# Designing a minibinder against a PepSY domain

A phenylalanine sits in a loop near the C terminus of this bacterial PepSY domain-containing protein, between an alanine-rich strand and a terminal lysine. A 91-residue helical minibinder is modelled against this site. All structures and binding effects described here come from computation, and none has been measured.

Target sequence: MKHLLLIGALLLSFSSFAGPGGGHSHGHGHSHSKKSISKEKTSEIGRYHVERLIKAGKIDASWKSSTLDKSEKKKFGKKTEWVVTFDNEKGVKGKKLYIFLKLSGEFVAANFTGK

Starting binder: MSTLEKILALHAKILERIERGEDAGEINEYNSEIRVLVDDDDEVAKQLLAAANDALLVYASGGSAALVQKYLDIAKEVYRLGREEDAERNQ

The two are predicted to dock like this:
């Protein structure tokens, strides 16, 4: 029982999907049914997730000094996501880290390929 | 085949290729397939995606196949618990 709670807590440490504003919204009129957060906000959220992944031991601590490369919307299947890209000049492996967010800012994934 | 079963099949393919020592970048394609399958309302599927994503991040950072397997074993437990919950609801 206690081990399942610890395992669940470990999995839940990755369930910070977005900042406080990751809630549901309804569009009025002809606006999109879901509003996209600003590009500037994506850089803040992306940096938060870089720090989170470092603290969790999932990426190397050298990513702390990484710089924002760009934020752009990309389509994956029928979904559109923000892709926030960081550069790490000192990284030996993967030179770019890609943070994928829903348009709302909710975290989807991170990887070193951009795909 | 259910969405959750499709995701677990992709987990198995990820582990297979990691055990063969294949490149993390190439294996990441399976994680992209999982992302397409996950609906926002399916908490179990979201946890299965997170497990695969974490496994591939760790592998790309030099982690072992054994550590990857531990992440994916936790995902199997999440699936099993989700099946138990569905069975209770359906009576």
């Amino acid at each position: 029982m206690k081990h399942l709670l610890l395992i669940g807590a470990l999995l839940l440490s990755f369930s910070s999907f977005a900042g406080p504003g990751g809630g549901h919204s309804h569009g009025h009129g002809h606006s999109h049914s879901k509003k996209s957060i600003s590009k500037e906000k994506t850089s803040e959220i992306g940096r938060y997730h870089v720090e989170r992944l470092i603290k969790a031991g999932k990426i190397d601590a050298s990513w702390k000094s990484s710089t924002l490369d760009k934020s752009e919307k990309k389509k994956f299947g029928k979904k559109t996501e923000w892709v926030v890209t960081f550069d790490n000049e000192k990284g030996v492996k993967g030179k770019k880290l890609y943070i994928f967010l829903k348009l709302s800012g909710e975290f989807v994934a991170a990887n070193f390929t951009g795909k | 085949m259910s969405t959750l079963e499709k995701i677990l099949a992709l987990h198995a393919k990820i582990l297979e290729r990691i055990e063969r020592g294949e490149d993390a970048g190439e294996i990441n394609e399976y994680n992209s397939e999982i992302r397409v399958l996950v609906d926002d309302d399916d908490e179990v599927a979201k946890q299965l995606l997170a497990a695969a994503n974490d496994a591939l991040l760790v592998y790309a950072s030099g982690g072992s196949a054994a550590l990857v397997q531990k992440y994916l074993d936790i995902a199997k437990e999440v699936y099993r618990l989700g099946r138990e919950e569905d069975a209770e609801r359906n009576q």

Each variant is compared with the parent, the best design up to that point. Mutations are always in the binder.

## The hydrophobic patch and its edges

Binder Leu57, in helix 3, packs against target Leu53, Ala110 and Phe112. What does Leu57→Ile do?

Prediction: It is predicted to be severely damaging, and no reliable binding mode emerges. Isoleucine is just as hydrophobic but branches nearer the backbone, so shape probably matters here.

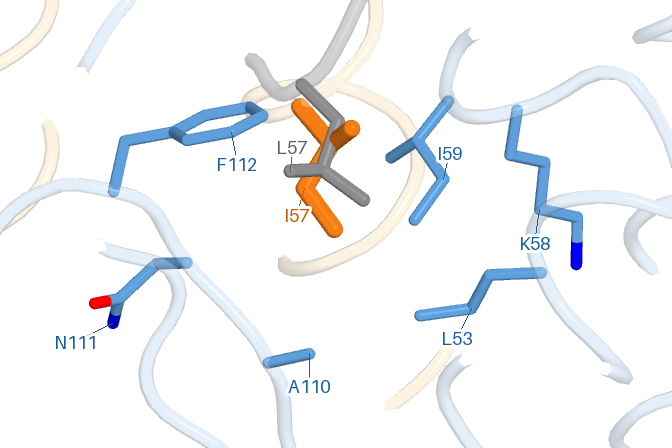
Leu57→Ile near target Leu53, Ala110 and Phe112, with the old side chain gray, the new one orange and target residues blue. Throughout, dashed lines are the polar contacts of just the one model drawn; the text counts only contacts that most of the models share.

Next to Leu57, binder Asp54 forms a salt bridge with target Lys58, while Glu77 has no lasting contact. How does Asp54→Glu + Leu57→Phe + Glu77→Gln fare?

Prediction: The trio is predicted to impair binding greatly, leaving the placement uncertain. A rigid ring may fit the leucine's space poorly, though the other mutations could contribute.

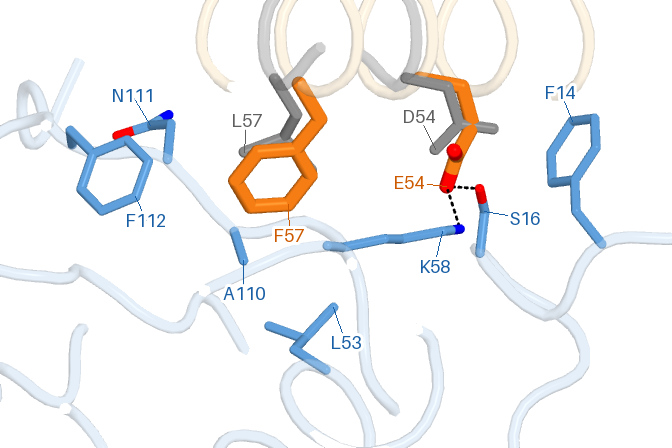
Leu57→Phe and Asp54→Glu near target Leu53, Lys58 and Phe112.

Binder Gly25 grazes target Thr113, and Asp40, in a loop, pairs with target Lys102. What follows from Gly25→Ala + Asp40→Glu?

Prediction: This variant is predicted to be damaging. Ala25 still grazes Thr113, Glu40 keeps the salt bridge and packs on Lys102, and binder Asn53 gains packing on target Ala110. These contacts do not explain the loss.

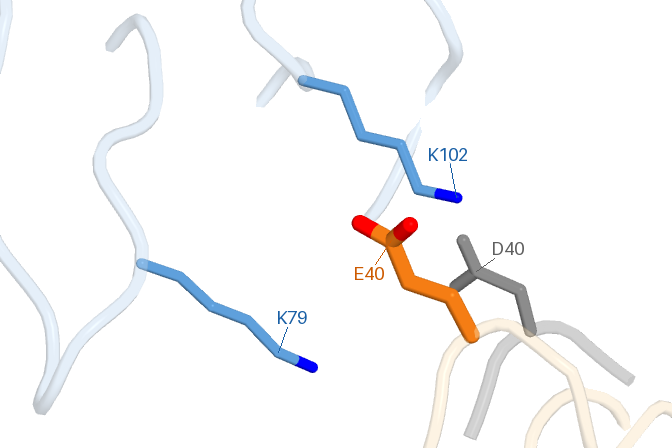
Asp40→Glu with target Lys79 and Lys102.

Binder Asn53 rests on target Ala109 and hydrogen-bonds to the backbone of Ala110, while binder Ala60 lies against target Phe112. What about Asn53→Phe + Ala60→Trp?

Prediction: The pair is predicted to be highly damaging, with no dependable complex. Phenylalanine cannot make the amide's hydrogen bond, and either ring could crowd the interface.

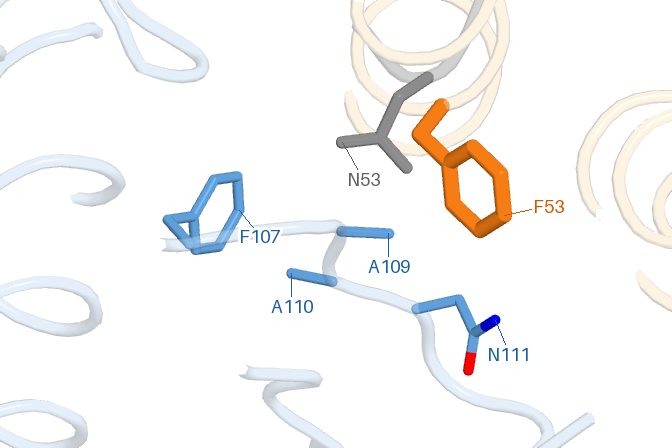
Asn53→Phe beside target Ala109, Ala110 and Asn111.

Binder Leu49 only brushes target Val108, whereas Leu57 sits in the hydrophobic patch. How does Leu49→Val + Leu57→Glu compare?

Prediction: The change is predicted to impair binding severely, and docking becomes uncertain. Burying a charge is costly, and the isoleucine and phenylalanine variants also point to a preference for leucine.

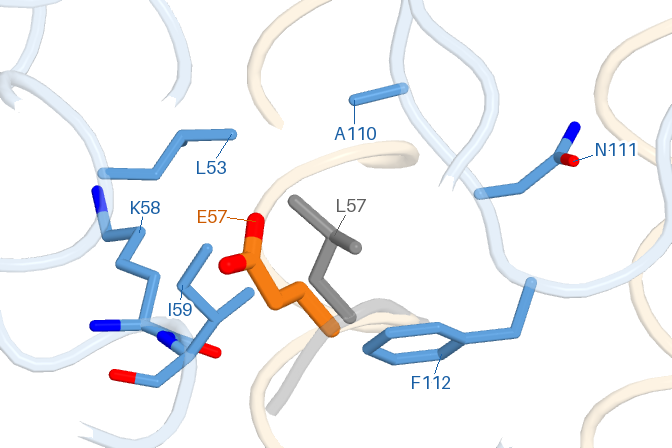
Leu57→Glu, overlaid on the parent's pose, near target Leu53, Ala110 and Phe112.

## Hydrogen bonds and salt bridges

Binder Ser61 hydrogen-bonds to the backbone of target Lys58, Gly25 skims target Thr113, and Gln69 has no steady partner. What does Gly25→Ala + Ser61→Ala + Gln69→Arg do?

Prediction: The combination is predicted to be damaging and yields no trustworthy pose. Losing the serine hydroxyl is one plausible cause.

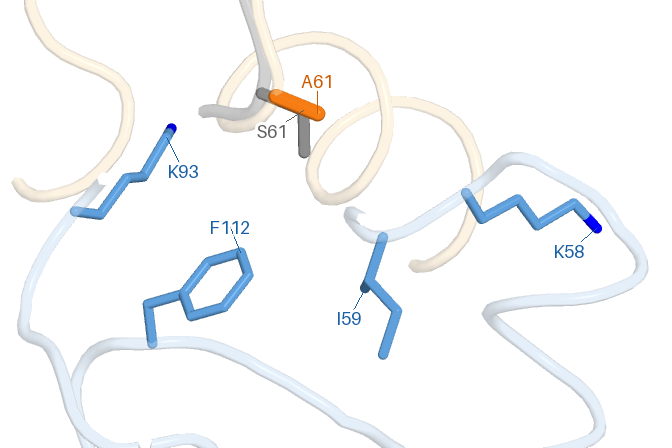
Ser61→Ala near target Lys58, Ile59 and Phe112.

In helix 2, binder Asn28 packs on target Asn111 and Thr113 and hydrogen-bonds to Thr113 and the Lys115 backbone. Binder Ala60 touches target Phe112. What is expected of Asn28→Leu + Ala60→Leu?

Prediction: This pair is predicted to impair binding sharply, with no clear placement. Leucine cannot replace the amide's hydrogen bonds, and it may be too large for position 60.

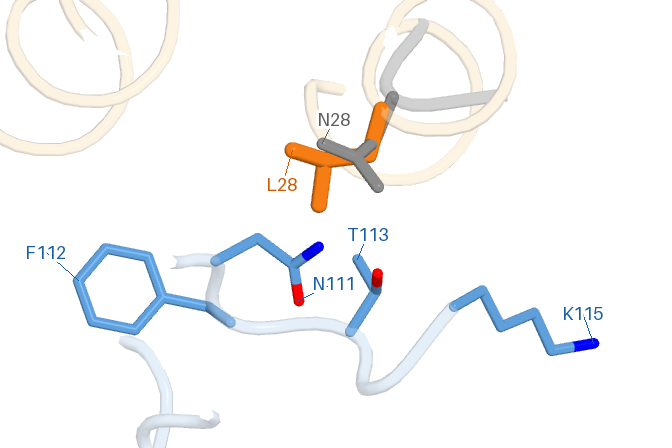
Asn28→Leu, overlaid on the parent's pose, near target Asn111, Thr113 and Lys115.

Binder Arg35 forms a salt bridge with target Glu81, packs on Phe100 and hydrogen-bonds to the Lys115 backbone. Binder Asn53 bonds to the target's Ala110 backbone. How does Arg35→Asn + Asn53→Thr fare?

Prediction: The variant is predicted to be very damaging, and the complex is unresolved. Both replacements are polar but shorter, so they may not reach their partners, and Asn35 lacks the charge.

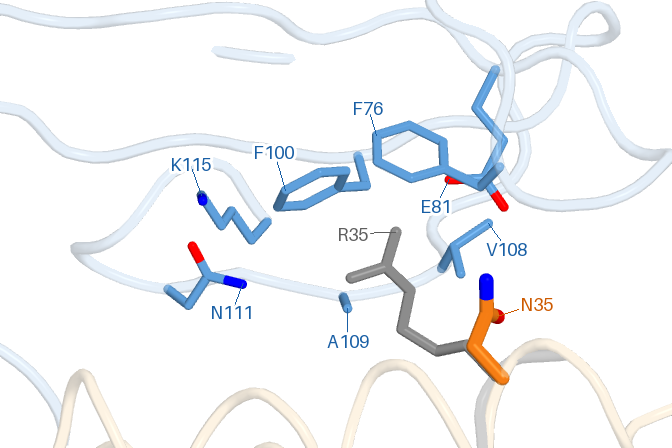
Arg35→Asn, overlaid on the parent's pose, near target Glu81, Phe100 and Lys115.

Binder Lys46 pairs with target Glu106, and Ser61 bonds to the target's Lys58 backbone. What does Lys46→Gln + Ser61→Ala do?

Prediction: Together they are predicted to impair binding greatly, and no convincing pose remains. Each removes a polar interaction, so either could be responsible.

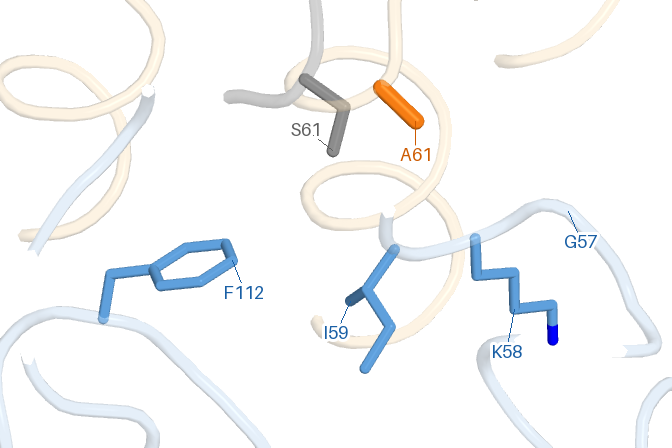
Ser61→Ala beside target Gly57, Lys58 and Ile59.

Binder Arg35 reaches target Glu81, Phe100 and Lys115, Asn53 lies on the target's strand, and Val58 grazes target Lys58. What about Arg35→Ala + Asn53→Gln + Val58→Thr?

Prediction: The set is predicted to be strongly damaging, without a reliable docking. Alanine lacks arginine's reach and charge, and glutamine may hold its amide too far out.

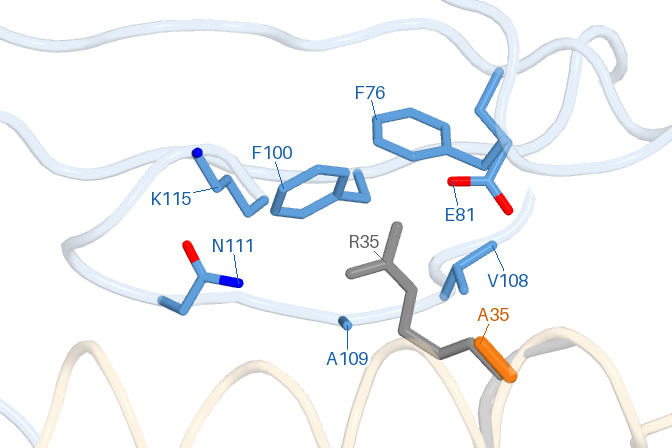
Arg35→Ala, overlaid on the parent's pose, near target Glu81, Phe100 and Lys115.

## Helix 4 and the rim

Binder Ile74, in helix 4, packs on Leu11 of the target's N-terminal helix. What does Ile74→Phe do?

Prediction: It is predicted to improve binding, and this variant becomes the parent. Phe74 touches target Ile7 as well as Leu11, so the ring probably covers more hydrophobic surface.

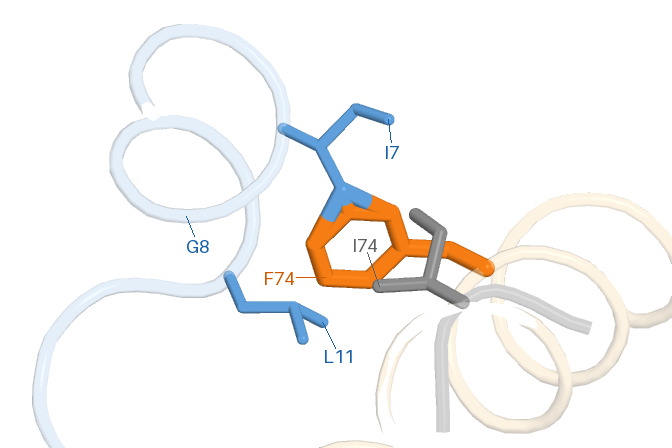
Ile74→Phe near target Ile7, Gly8 and Leu11.

Neither Ala75 nor Glu85 in the binder's helix 4 contacts the target consistently. How does Ala75→Gly + Glu85→Met compare?

Prediction: The pair is predicted to be advantageous, and both mutations are carried forward. Neither new residue makes a steady contact, but the binder shifts. Its Arg35 gains a backbone hydrogen bond to target Lys79, and its Lys46 leaves the like-charged target Lys102. The benefit seems indirect and cannot be assigned to either mutation.

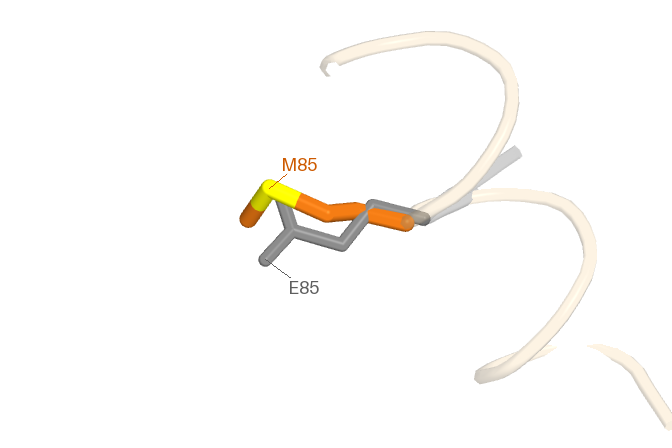
Glu85→Met, with no target residue close enough to draw.

Binder Asp40 and Asp54 pair with target Lys102 and Lys58, respectively. Binder Ala60 packs on target Phe112 and now makes a backbone hydrogen bond to Lys95. What follows from Asp40→Glu + Asp54→Glu + Ala60→Leu?

Prediction: These mutations are predicted to be severely damaging, leaving the binding mode in doubt. The charges are preserved, which suggests a problem of size in at least one position.

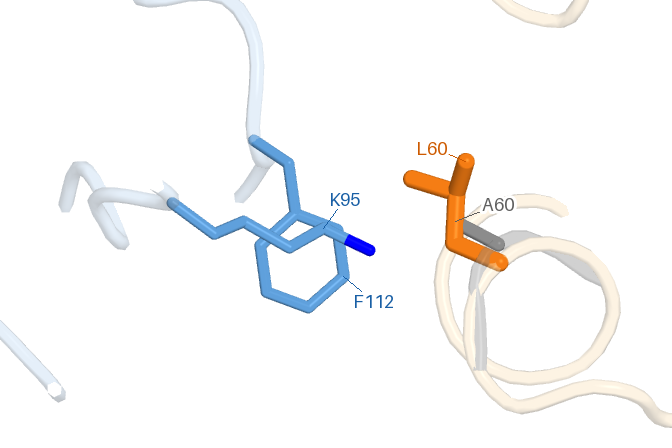
Ala60→Leu, overlaid on the parent's pose, near target Lys95 and Phe112.

In the current parent, binder Gly25 grazes target Thr113, while Phe74 and Glu88 have no steady contact. What does Gly25→Ala + Phe74→Ile + Glu88→Arg do?

Prediction: The trio is predicted to improve binding greatly and becomes the parent. Contacts at the mutated positions are unchanged, but binder Val36 now packs on target Phe76, and binder Leu57 on target Ile59. Better seating may explain the gain, though no mutation is isolated. Phe74's earlier benefit may have depended on the earlier pose.

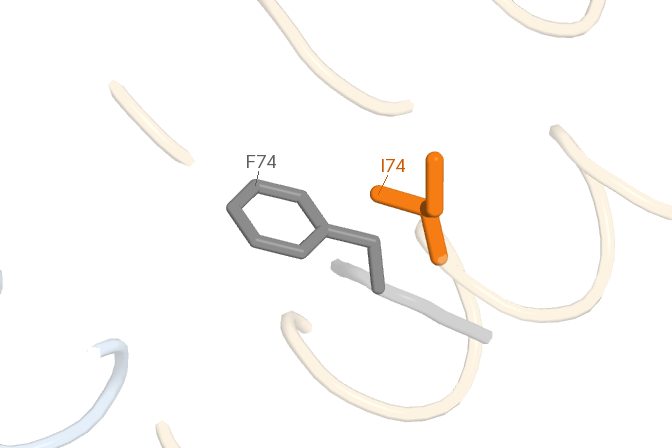
Phe74→Ile, with the old binder overlaid on the new pose and no target residue close enough to draw.

## Backbone contacts and outlying positions

Binder Ser32 and Ser61 hydrogen-bond to the backbones of target Lys115 and Lys58, respectively, and Ile14 has no regular partner. How does Ile14→Thr + Ser32→Ala + Ser61→Ala fare?

Prediction: This variant is predicted to impair binding heavily. The pose shifts and both bonds disappear, with Ala61 merely brushing target Lys93. The hydroxyls probably help position the binder, although Thr14 could also disturb its fold.

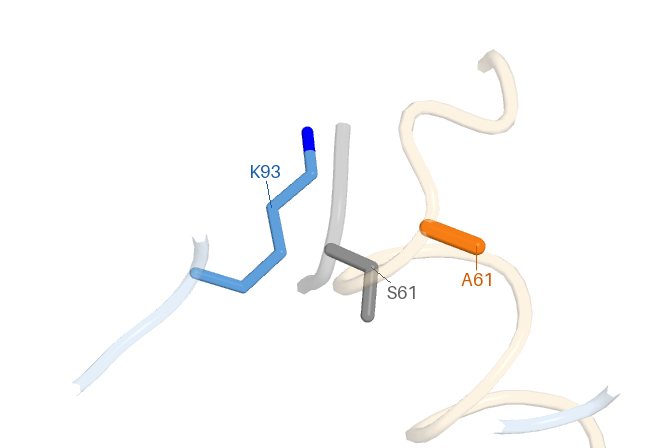
Ser61→Ala near target Lys93, with the old binder overlaid on the new pose.

Binder Met1 makes no steady contact, while Ser61 holds the target's Lys58 backbone. What about Met1→Pro + Ser61→Ala?

Prediction: The pair is predicted to be highly damaging. Neither new residue holds a contact, and the binder moves, losing the bond from Arg35 to target Lys79 and the packing on target Phe76 and Ile59. Ser61→Ala is the likelier cause, since every variant carrying it does worse than its parent.

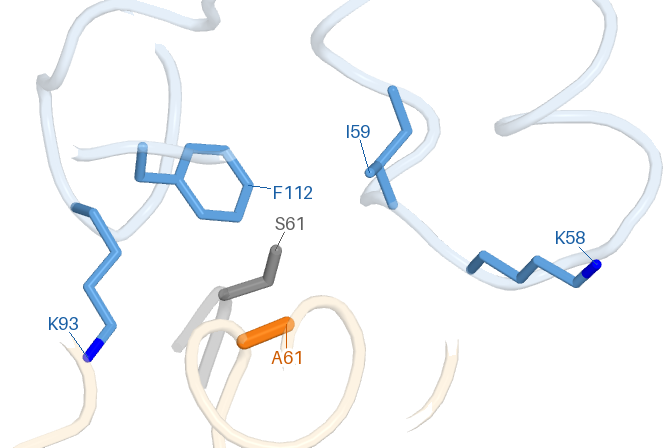
Ser61→Ala near target Lys58, Ile59 and Lys93.

Binder Ile34, in helix 2, and Glu43, in helix 3, lack lasting target contacts. What does Ile34→Met + Glu43→Pro do?

Prediction: The pair is predicted to be tolerated, with essentially no change, so the parent stays. Neither new residue engages the target, though binder Asp40 adds packing on target Lys102. Proline is probably acceptable because it sits near the start of its helix.

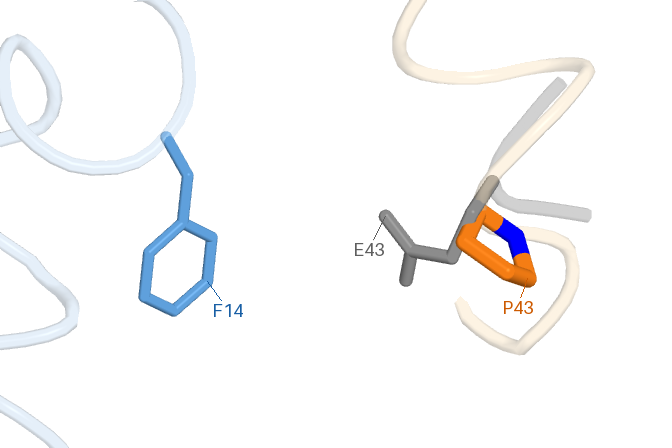
Glu43→Pro near target Phe14.

## What the target wants

The best design carries Gly25→Ala + Ala75→Gly + Glu85→Met + Glu88→Arg, with position 74 back to isoleucine. It is predicted to bind far better than the starting design, through a confidently modelled interface.

Final binder: MSTLEKILALHAKILERIERGEDAAEINEYNSEIRVLVDDDDEVAKQLLAAANDALLVYASGGSAALVQKYLDIGKEVYRLGREMDARRNQ

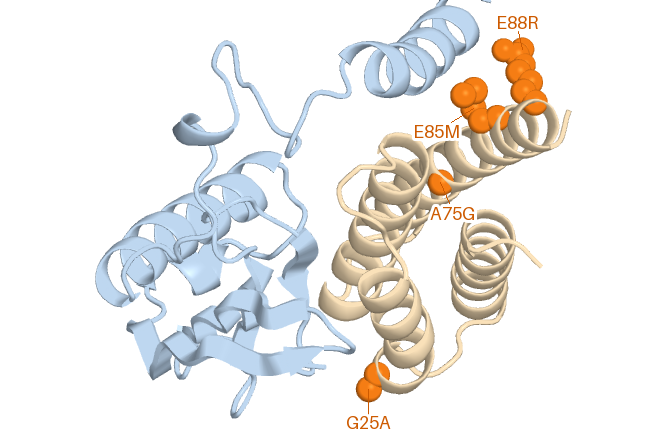
The final complex, with the target pale blue, the binder pale orange and side chains that differ from the start as orange spheres.

The predictions favor leucine at binder position 57, against target Leu53, Ile59, Ala110 and Phe112, with a small alanine at 60. At the edges, binder Val36 packs on target Phe76, and binder Leu81 on target Leu11.

They also favor polar side chains that reach the target's backbone: Asn28 and Ser32 for Lys115, Asn53 for Ala110, and Ser61 for Lys58. Binder position 35 suits a long, positive arginine spanning target Glu81, Phe100 and Lys115, while aspartates at 40 and 54 meet target Lys102 and Lys58. Most of these preferences are inferred from combined mutations.

The models argue against reshaping or charging position 57, enlarging 60, lengthening the aspartates, shortening Arg35, or replacing the bonding serines and asparagines. The retained mutations all lie at or beyond the rim, so the predictions favor keeping the central contacts and varying the positions around them.